Designing a minibinder for a Winogradskyella DUF4352 protein

This site on the DUF4352 domain-containing protein from Winogradskyella poses a mixed chemical problem. It is built largely from beta strands, with aromatic and aliphatic side chains exposed among lysines, arginines and a glycine-rich stretch. A binder has to cover nonpolar surface without stranding nearby charges or backbone groups.

Target sequence: MKYIFIVIFLFPLTISSQEKYERKFYELSERIDFKIISYSKSKMVDVGTTGGGGTVYEKAKKGYKSIFIWFKIKNKTDEKIVFDLRQFQVVDEDLNVYDAYLCAGNGLNMNDCENYEFKIKPNKGRQARIYFQPQIPKETKLKYLRVKGNDLIEF

Starting minibinder, 93 residues: DERIEVKEISESREDDKIIVDLELNKNGKKHTVRVVIDPDSGSVVAEFLDGSSRPTEVSPIDDDDLIMVEVSVRLPDDEDPEVFFFNFFLPKD

Here is the predicted structure of the unmutated complex.
């Protein structure tokens, strides 16, 4: 009689239990926490900056809104880190996925996150304002914040 | 397809208040909105400097070392003005 011993080396499932949205820091890793300071569907789309330091807003298409999230990303380590903001995605109630496309500055200051590389000093937090594309139908609700393919926060 | 450009033209601190003047530019027409923030009380007031009485609404969101101010305005020289929303960040210090 033959017994088959199956050793399943699962990676520990990072069972990322979905958490409901709260304005608090969530642990992304041992090195990084993040906070969603606010989120909205905006009638205005940040379409970039001028050479004179102004921010240009354009009205969203009729029947649509732009997804906007204000993050703070905290470096818990004693060394500088680089965080790729494109790790963030939004998922709507119909499971459509929205990608980061514009890292707006703090509205009135320059922001160098056009490369999506977010440099964060040791033991500091840095905020980012991120617009997502495409525009969402105005009636459609946001469902999840997705990070590295995991739906971590339910809105 | 209407665009509005928002530009900070000054920021000062007086009597523990933060005063920010914003230039709003739509189709070459410029308006200045003054935003006065009291970081201790969280009070925020905004007004057009040209004396316009058009409604201006501001909503501060406080965080550790920053204040986000969301501003909604109706431009005074639009025949059928729509509300424009924008936000900006200021250090508390």
């Amino acid at each position: 009689m033959k017994y088959i011993f199956i050793v399943i080396f699962l990676f520990p499932l990072t069972i990322s239990s979905q958490e409901k949205y709260e304005r608090k820091f969530y642990e992304l890793s041992e090195r990084i926490d993040f906070k969603i300071i606010s989120y909205s569907k905006s009638k205005m789309v940040d379409v970039g900056t001028t050479g004179g330091g102004g921010t240009v807003y354009e009205k969203a298409k009729k029947g649509y809104k732009s997804i906007f999230i204000w993050f703070k990303i905290k470096n818990k380590t004693d060394e500088k880190i680089v965080f790729d903001l494109r790790q963030f995605q939004v998922v709507d109630e119909d499971l459509n996925v929205y990608d980061a496309y514009l890292c707006a500055g703090n509205g009135l200051n320059m922001n160098d996150c056009e490369n999506y590389e977010f440099k964060i000093k040791p033991n500091k937090g840095r905020q980012a304002r991120i617009y997502f594309q495409p525009q969402i139908p105005k009636e459609t609700k946001l469902k999840y914040l997705r990070v590295k393919g995991n739906d971590l926060i339910e809105f | 397809d209407e665009r509005i450009e928002v530009k900070e033209i000054s920021e000062s601190r007086e009597d523990d208040k933060i005063i920010v003047d914003l230039e709003l530019n739509k189709n070459g027409k410029k308006h200045t909105v003054r935003v006065v923030i009291d970081p201790d009380s969280g009070s925020v007031v905004a007004e057009f400097l040209d004396g316009s009485s058009r409604p201006t609404e501001v909503s501060p969101i406080d965080d550790d070392d920053l204040i986000m101010v969301e501003v909604s305005v109706r431009l005074p020289d639009d025949e059928d003005p729509e509300v424009f929303f924008f936000n900006f960040f200021l250090p508390k210090d």

All structures and binding effects here are predicted from modelled interfaces, and none is measured.

At the start, the binder's first strand pairs with the backbone of target Thr55 and Tyr57. Phenylalanines on its seventh strand meet target Met44, Tyr57, Trp70 and Leu108, while its acidic residues reach target lysines. This design is the first lead, and each mutant is made from the current lead.

1. Our calculations indicate that E5V favors complex formation. In the first strand, binder Glu5 hydrogen-bonds to target Thr50; valine gives up that bond but lies against both Thr50 and Gly54. Binder Lys7 gains a hydrogen bond to the target Gly52 backbone, while binder Asn87 loses one to target Arg129. A beta-branched residue plausibly suits both the strand and this small patch. E5V is carried forward.

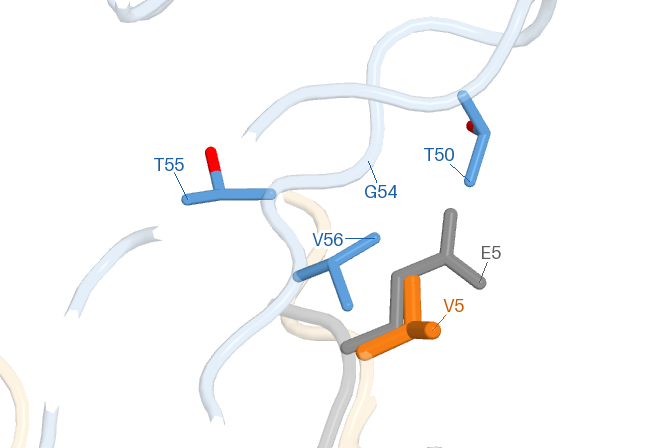
E5V beside target Thr50, Gly54, Thr55 and Val56, with the old side chain gray, the new one orange and target residues blue. Here and below, any dashes link polar atoms that lie close in one sampled model; the text counts only contacts that most of the models share.

2. Versus the current lead, the V5A, K7Y, E82D mutant is predicted to bind worse. Binder Val5 and Lys7 normally engage the target's glycine-rich stretch, and binder Glu82 forms a salt bridge from its loop to target Lys59. The mutant cannot be placed reliably, so which contacts survive is unknown. The lead stands.

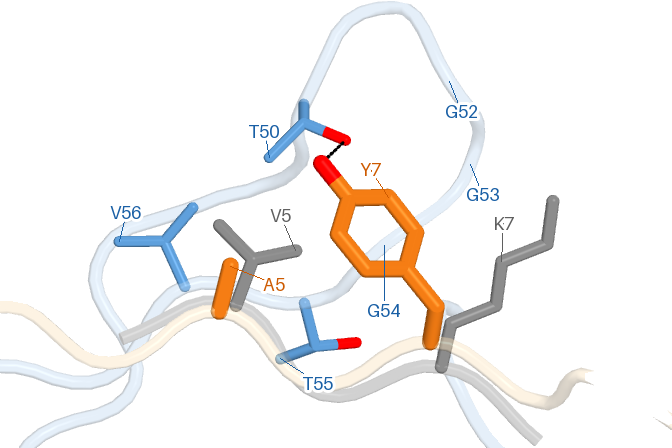
K7Y and V5A near target Thr50 and the stretch from Gly52 to Val56.

3. V6Y on the target: probable impairment, predicted to be large. Binder Val6 pairs with the backbone of target Thr55 and rests against Tyr57. Tyrosine may be too bulky for this junction between strands, though there is no dependable model to show it. Valine stays.

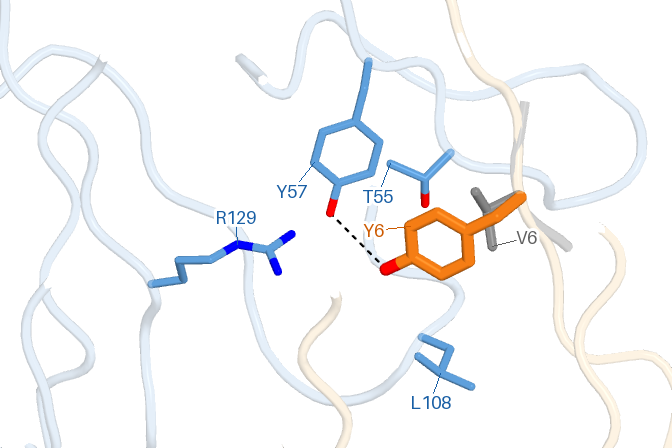
V6Y among target Thr55, Tyr57, Leu108 and Arg129.

4. The modelled interaction between the target and the E82Q, F85V mutant is essentially unaffected. Binder Gln82 still lies against target Lys59 without the salt bridge, and binder position 85 only grazes target Met44 and Tyr57 with either side chain. Neither the charge nor the ring appears essential here, although their effects could cancel. Neither substitution is kept.

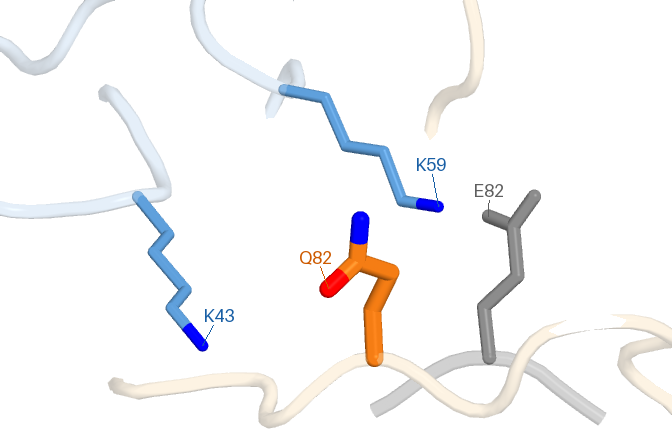
E82Q beside target Lys43 and Lys59.

5. Our calculations indicate that E2H with R3I disfavors complex formation. Binder Glu2 hardly reaches the target, but its neighbour Arg3 lies along target Val56 and forms a salt bridge with Glu58. Isoleucine cannot make that bridge, a plausible cost, though the mutant's placement is uncertain and the substitutions are not separated. Both are dropped.

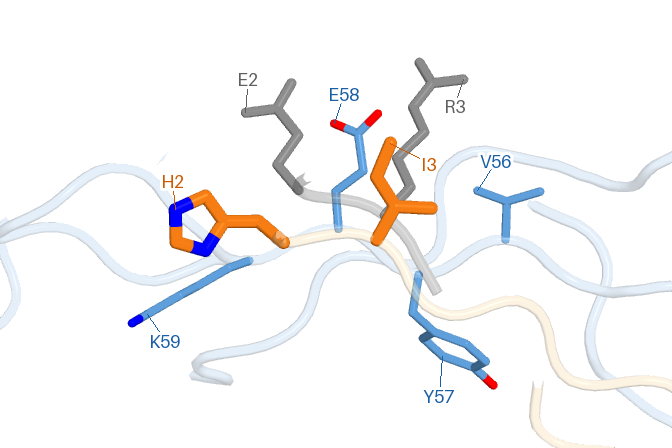
E2H and R3I alongside target Val56 through Lys59.

6. Versus the current lead, D64W is predicted to bind far worse. In the lead, binder loop residue Asp64 pairs with target Lys35. No trustworthy arrangement emerges for the mutant, but a large neutral ring is presumably a poor replacement for a small acid beside a basic patch. Aspartate stays.

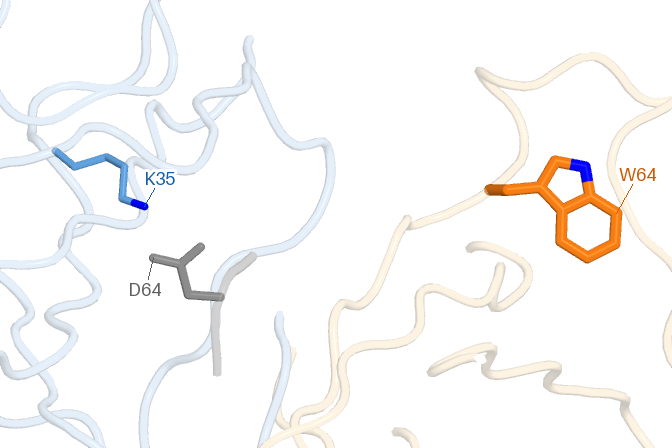
D64W near target Lys35, with the mutant laid onto the earlier design's pose.

7. V83K, F85V and N87S together on the target: probable improvement, by our calculations. All sit in the binder's seventh strand. Binder Asn87 only brushes the target, whereas Ser87 hydrogen-bonds to target Trp70 and Arg129. Binder Val85 remains peripheral, and position 83 has no lasting contact before or after. Elsewhere, binder Glu8 and Leu22 now meet target Leu108, and binder Ile61 meets target Arg23. Smaller side chains may let the sheet settle closer, but the credit belongs to the set, and all three are carried forward.

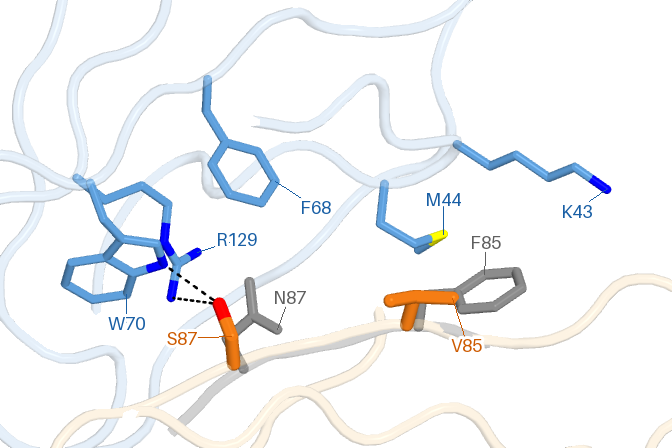
N87S and F85V with target Lys43, Met44, Phe68, Trp70 and Arg129.

8. The predicted interaction between the target and the E8I, K17E, F89W mutant suffers greatly. In the lead, binder Phe89 nestles among target Ile37, Trp70 and Gln127 and pairs with the Asn106 backbone. Binder Glu8 touches target Leu108, while binder Lys17 has no regular partner. Tryptophan may fit poorly, but without a reliable structure the cause stays open. The lead is unchanged.

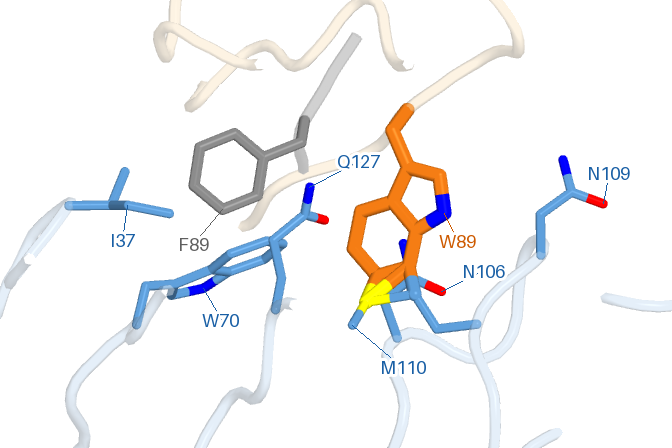
F89W amid target Ile37, Trp70, Asn106 and Gln127.

9. Our calculations indicate that combining E2D, R3L and F88M strongly disfavors complex formation. The binder again loses the arginine that pairs with target Glu58, along with the ring that covers target Leu108; its Glu2 makes only glancing contact. Either loss could matter, but the mutant's position is too uncertain to tell. None is kept.

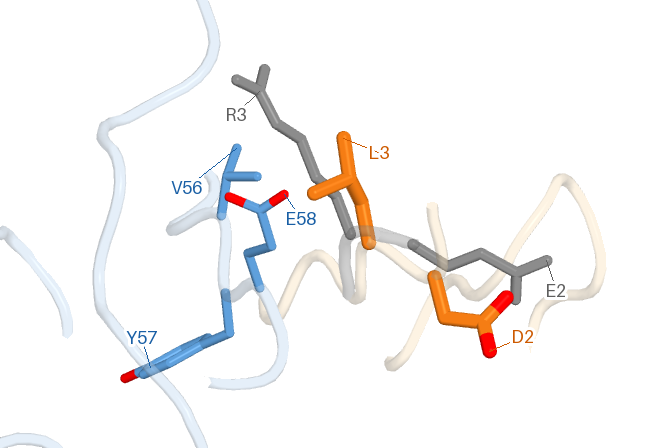
R3L and E2D beside target Val56, Tyr57 and Glu58.

10. Versus the current lead, K26E with M68L is predicted to bind far better. In the sixth strand, binder Met68 touches target Ser38 and Trp70, and leucine keeps only Trp70. Binder position 26, in the second strand, has no stable contact either way. Binder Glu2 gains a backbone hydrogen bond with target Lys59, and binder Val5 and Asp63 reach target Val56 and Ile37, respectively. Meanwhile, binder Arg3 stops packing against target Glu58, and binder Asp80 loses its bridge to target Lys59. A less flexible leucine and a more negative binder may both suit this basic site, but the local contacts do not explain so large a gain. Both are carried forward.

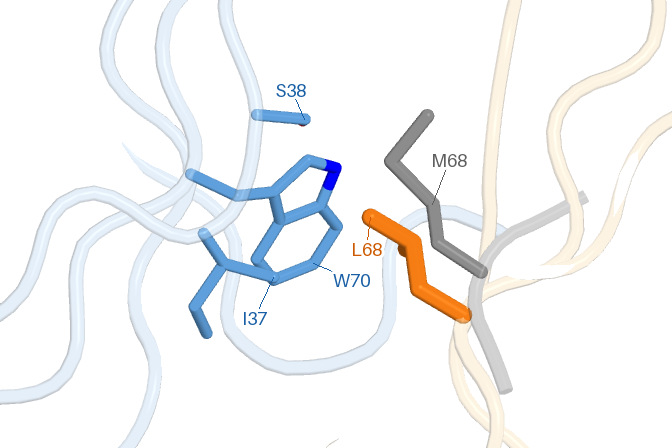
M68L near target Ile37, Ser38 and Trp70.

11. E82D with F89W on the target: probable impairment in the model. Binder Asp82 keeps the glutamate's contacts, now with target Lys43 and Lys138, and adds a bridge to Lys65. Binder Trp89 retains the phenylalanine's packing partners but loses the backbone hydrogen bond to target Asn106, which may outweigh the added charge pairing. The lead stands.

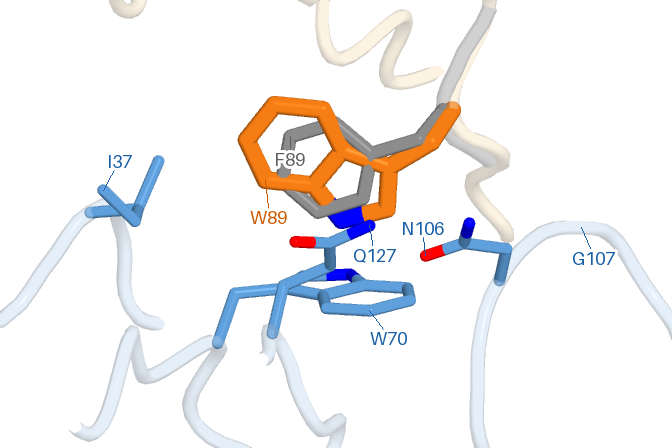
F89W with target Ile37, Trp70, Asn106, Gly107 and Gln127.

12. The computed interaction between the target and the E2R, F84N mutant suffers badly. Binder Glu2 holds target Lys59 through both a salt bridge and a backbone hydrogen bond; arginine makes neither, perhaps because like charges repel. Binder Phe84 spans target Met44 and Tyr57, whereas asparagine touches Lys43 and Met44 and leaves the tyrosine. Both losses may contribute, and both substitutions are dropped.

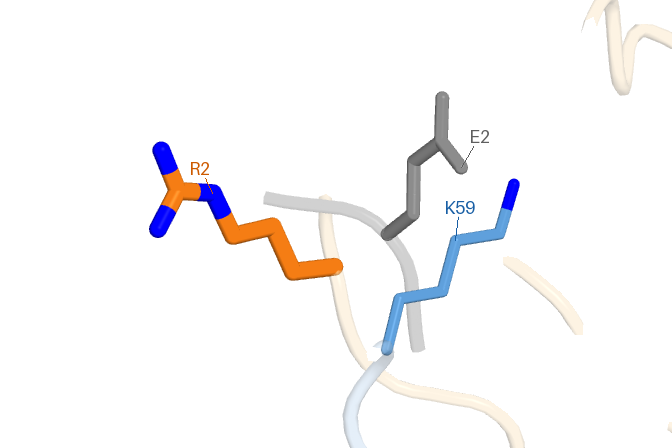
E2R beside target Lys59.

13. Our calculations indicate that S10D, E82D and F89W together disfavor complex formation. Binder position 10 stays off the interface, and Asp82 preserves the contacts with target Lys43 and Lys138. Binder Trp89 loses target Ile37 and the Asn106 hydrogen bond. Some packing against target Leu108 and Ser42 also goes, suggesting a wider shift in fit. None is kept.

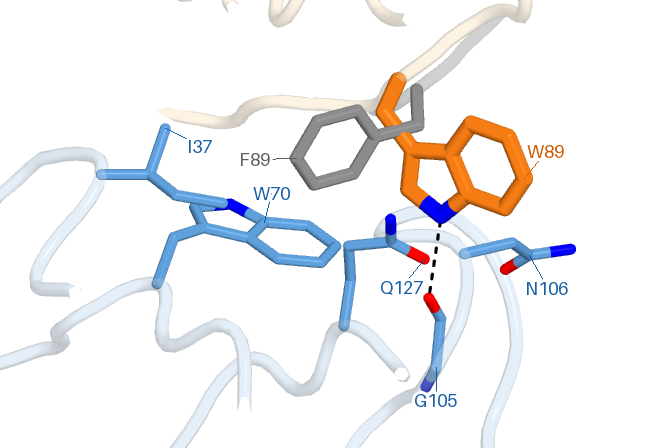
F89W near target Ile37, Trp70, Gly105, Asn106 and Gln127.

14. Versus the current lead, D62P is expected to bind about equally well. Neither residue at this fifth-strand binder position holds a consistent target contact, which may explain why even proline is tolerated. The lead keeps aspartate.

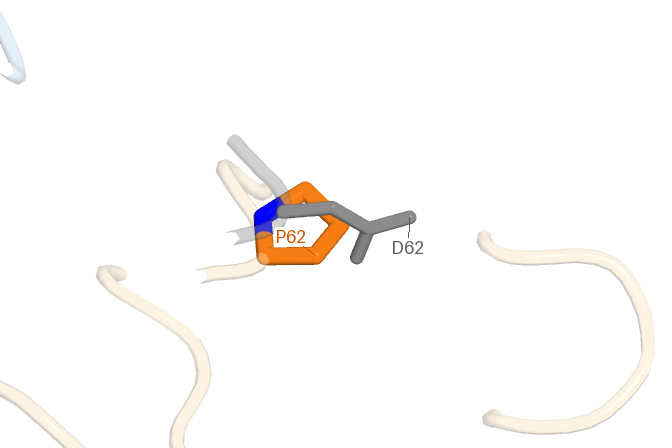
D62P, with no target residue close enough to be drawn.

15. V5E, S87A and F89W on the target: probable impairment, computed to be severe. The binder gives up the valine lying against target Gly54 and Val56 and the hydroxyl bonded to target Trp70, and it enlarges the ring beside that tryptophan. No convincing complex emerges, so the blame cannot be divided. The lead is retained.

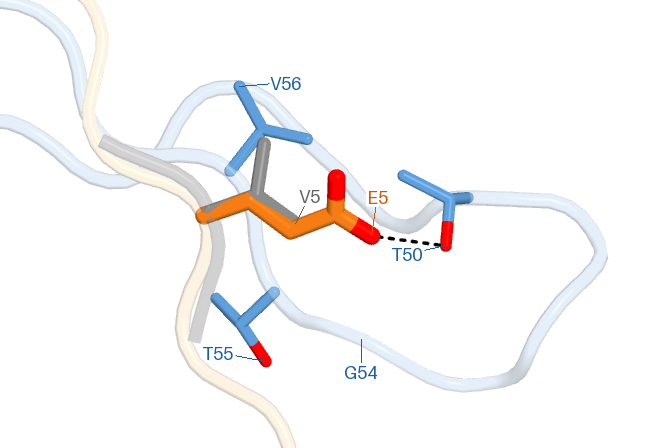
V5E beside target Thr50, Gly54, Thr55 and Val56.

16. The predicted interaction between the target and the I4M, E82D, F89W mutant suffers. Binder Met4 keeps the backbone pairing with target Tyr57 but loses isoleucine's contact with Met44. Binder Asp82 bridges to target Lys65 instead of Lys138, and binder Trp89 again loses target Ile37 and Asn106. Binder Arg3 also lets go of target Val56 and Glu58, so the cost may be spread across the first and seventh strands. None is kept.

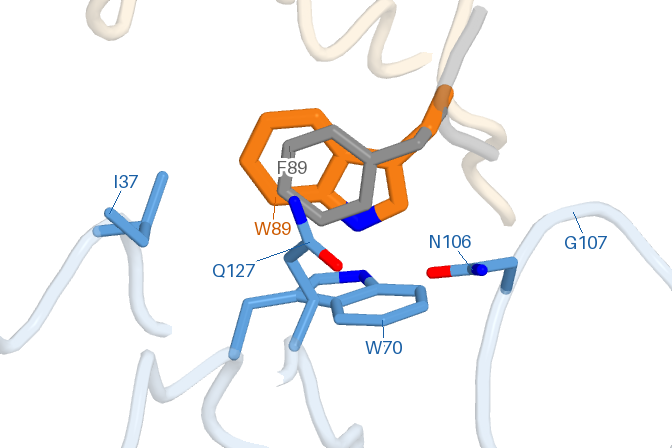
F89W among target Ile37, Trp70, Asn106, Gly107 and Gln127.

The best design overall is mutant 10, which carries E5V, K26E, M68L, V83K, F85V and N87S. It is predicted to bind far better than the start, with a confidently modelled interface.

Final sequence: DERIVVKEISESREDDKIIVDLELNENGKKHTVRVVIDPDSGSVVAEFLDGSSRPTEVSPIDDDDLILVEVSVRLPDDEDPEKFVFSFFLPKD

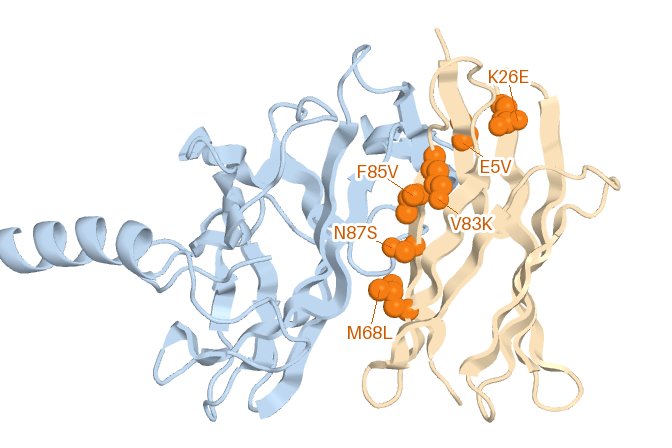
The whole final complex, with the target pale blue, the binder pale orange and side chains that differ from the start as orange spheres.

The predictions favor a binder whose first strand pairs with target Thr55, Tyr57 and Lys59. That strand does best with beta-branched residues at positions 4 to 6, and with Glu2 and Arg3 facing the opposite charges of target Lys59 and Glu58. On the seventh strand, the models favor binder Phe84 and Phe86 against target Tyr57, and binder Phe88 against target Leu108. Around target Trp70 they favor the binder's aliphatic Leu68, small polar Ser87 and aromatic Phe89. Acids at binder positions 63, 64, 77, 80 and 82 complement the surrounding target lysines.

Single substitutions support valine at binder position 5 and argue against a large aromatic at 6 or 64. The other warnings come from combined substitutions and are less certain: avoid reversing the charge at 2, replacing Arg3 with a nonpolar residue, or removing the rings at 84 and 88. Every mutant with tryptophan at 89 is predicted to bind worse, although that substitution is never tested alone, so phenylalanine remains the favored choice.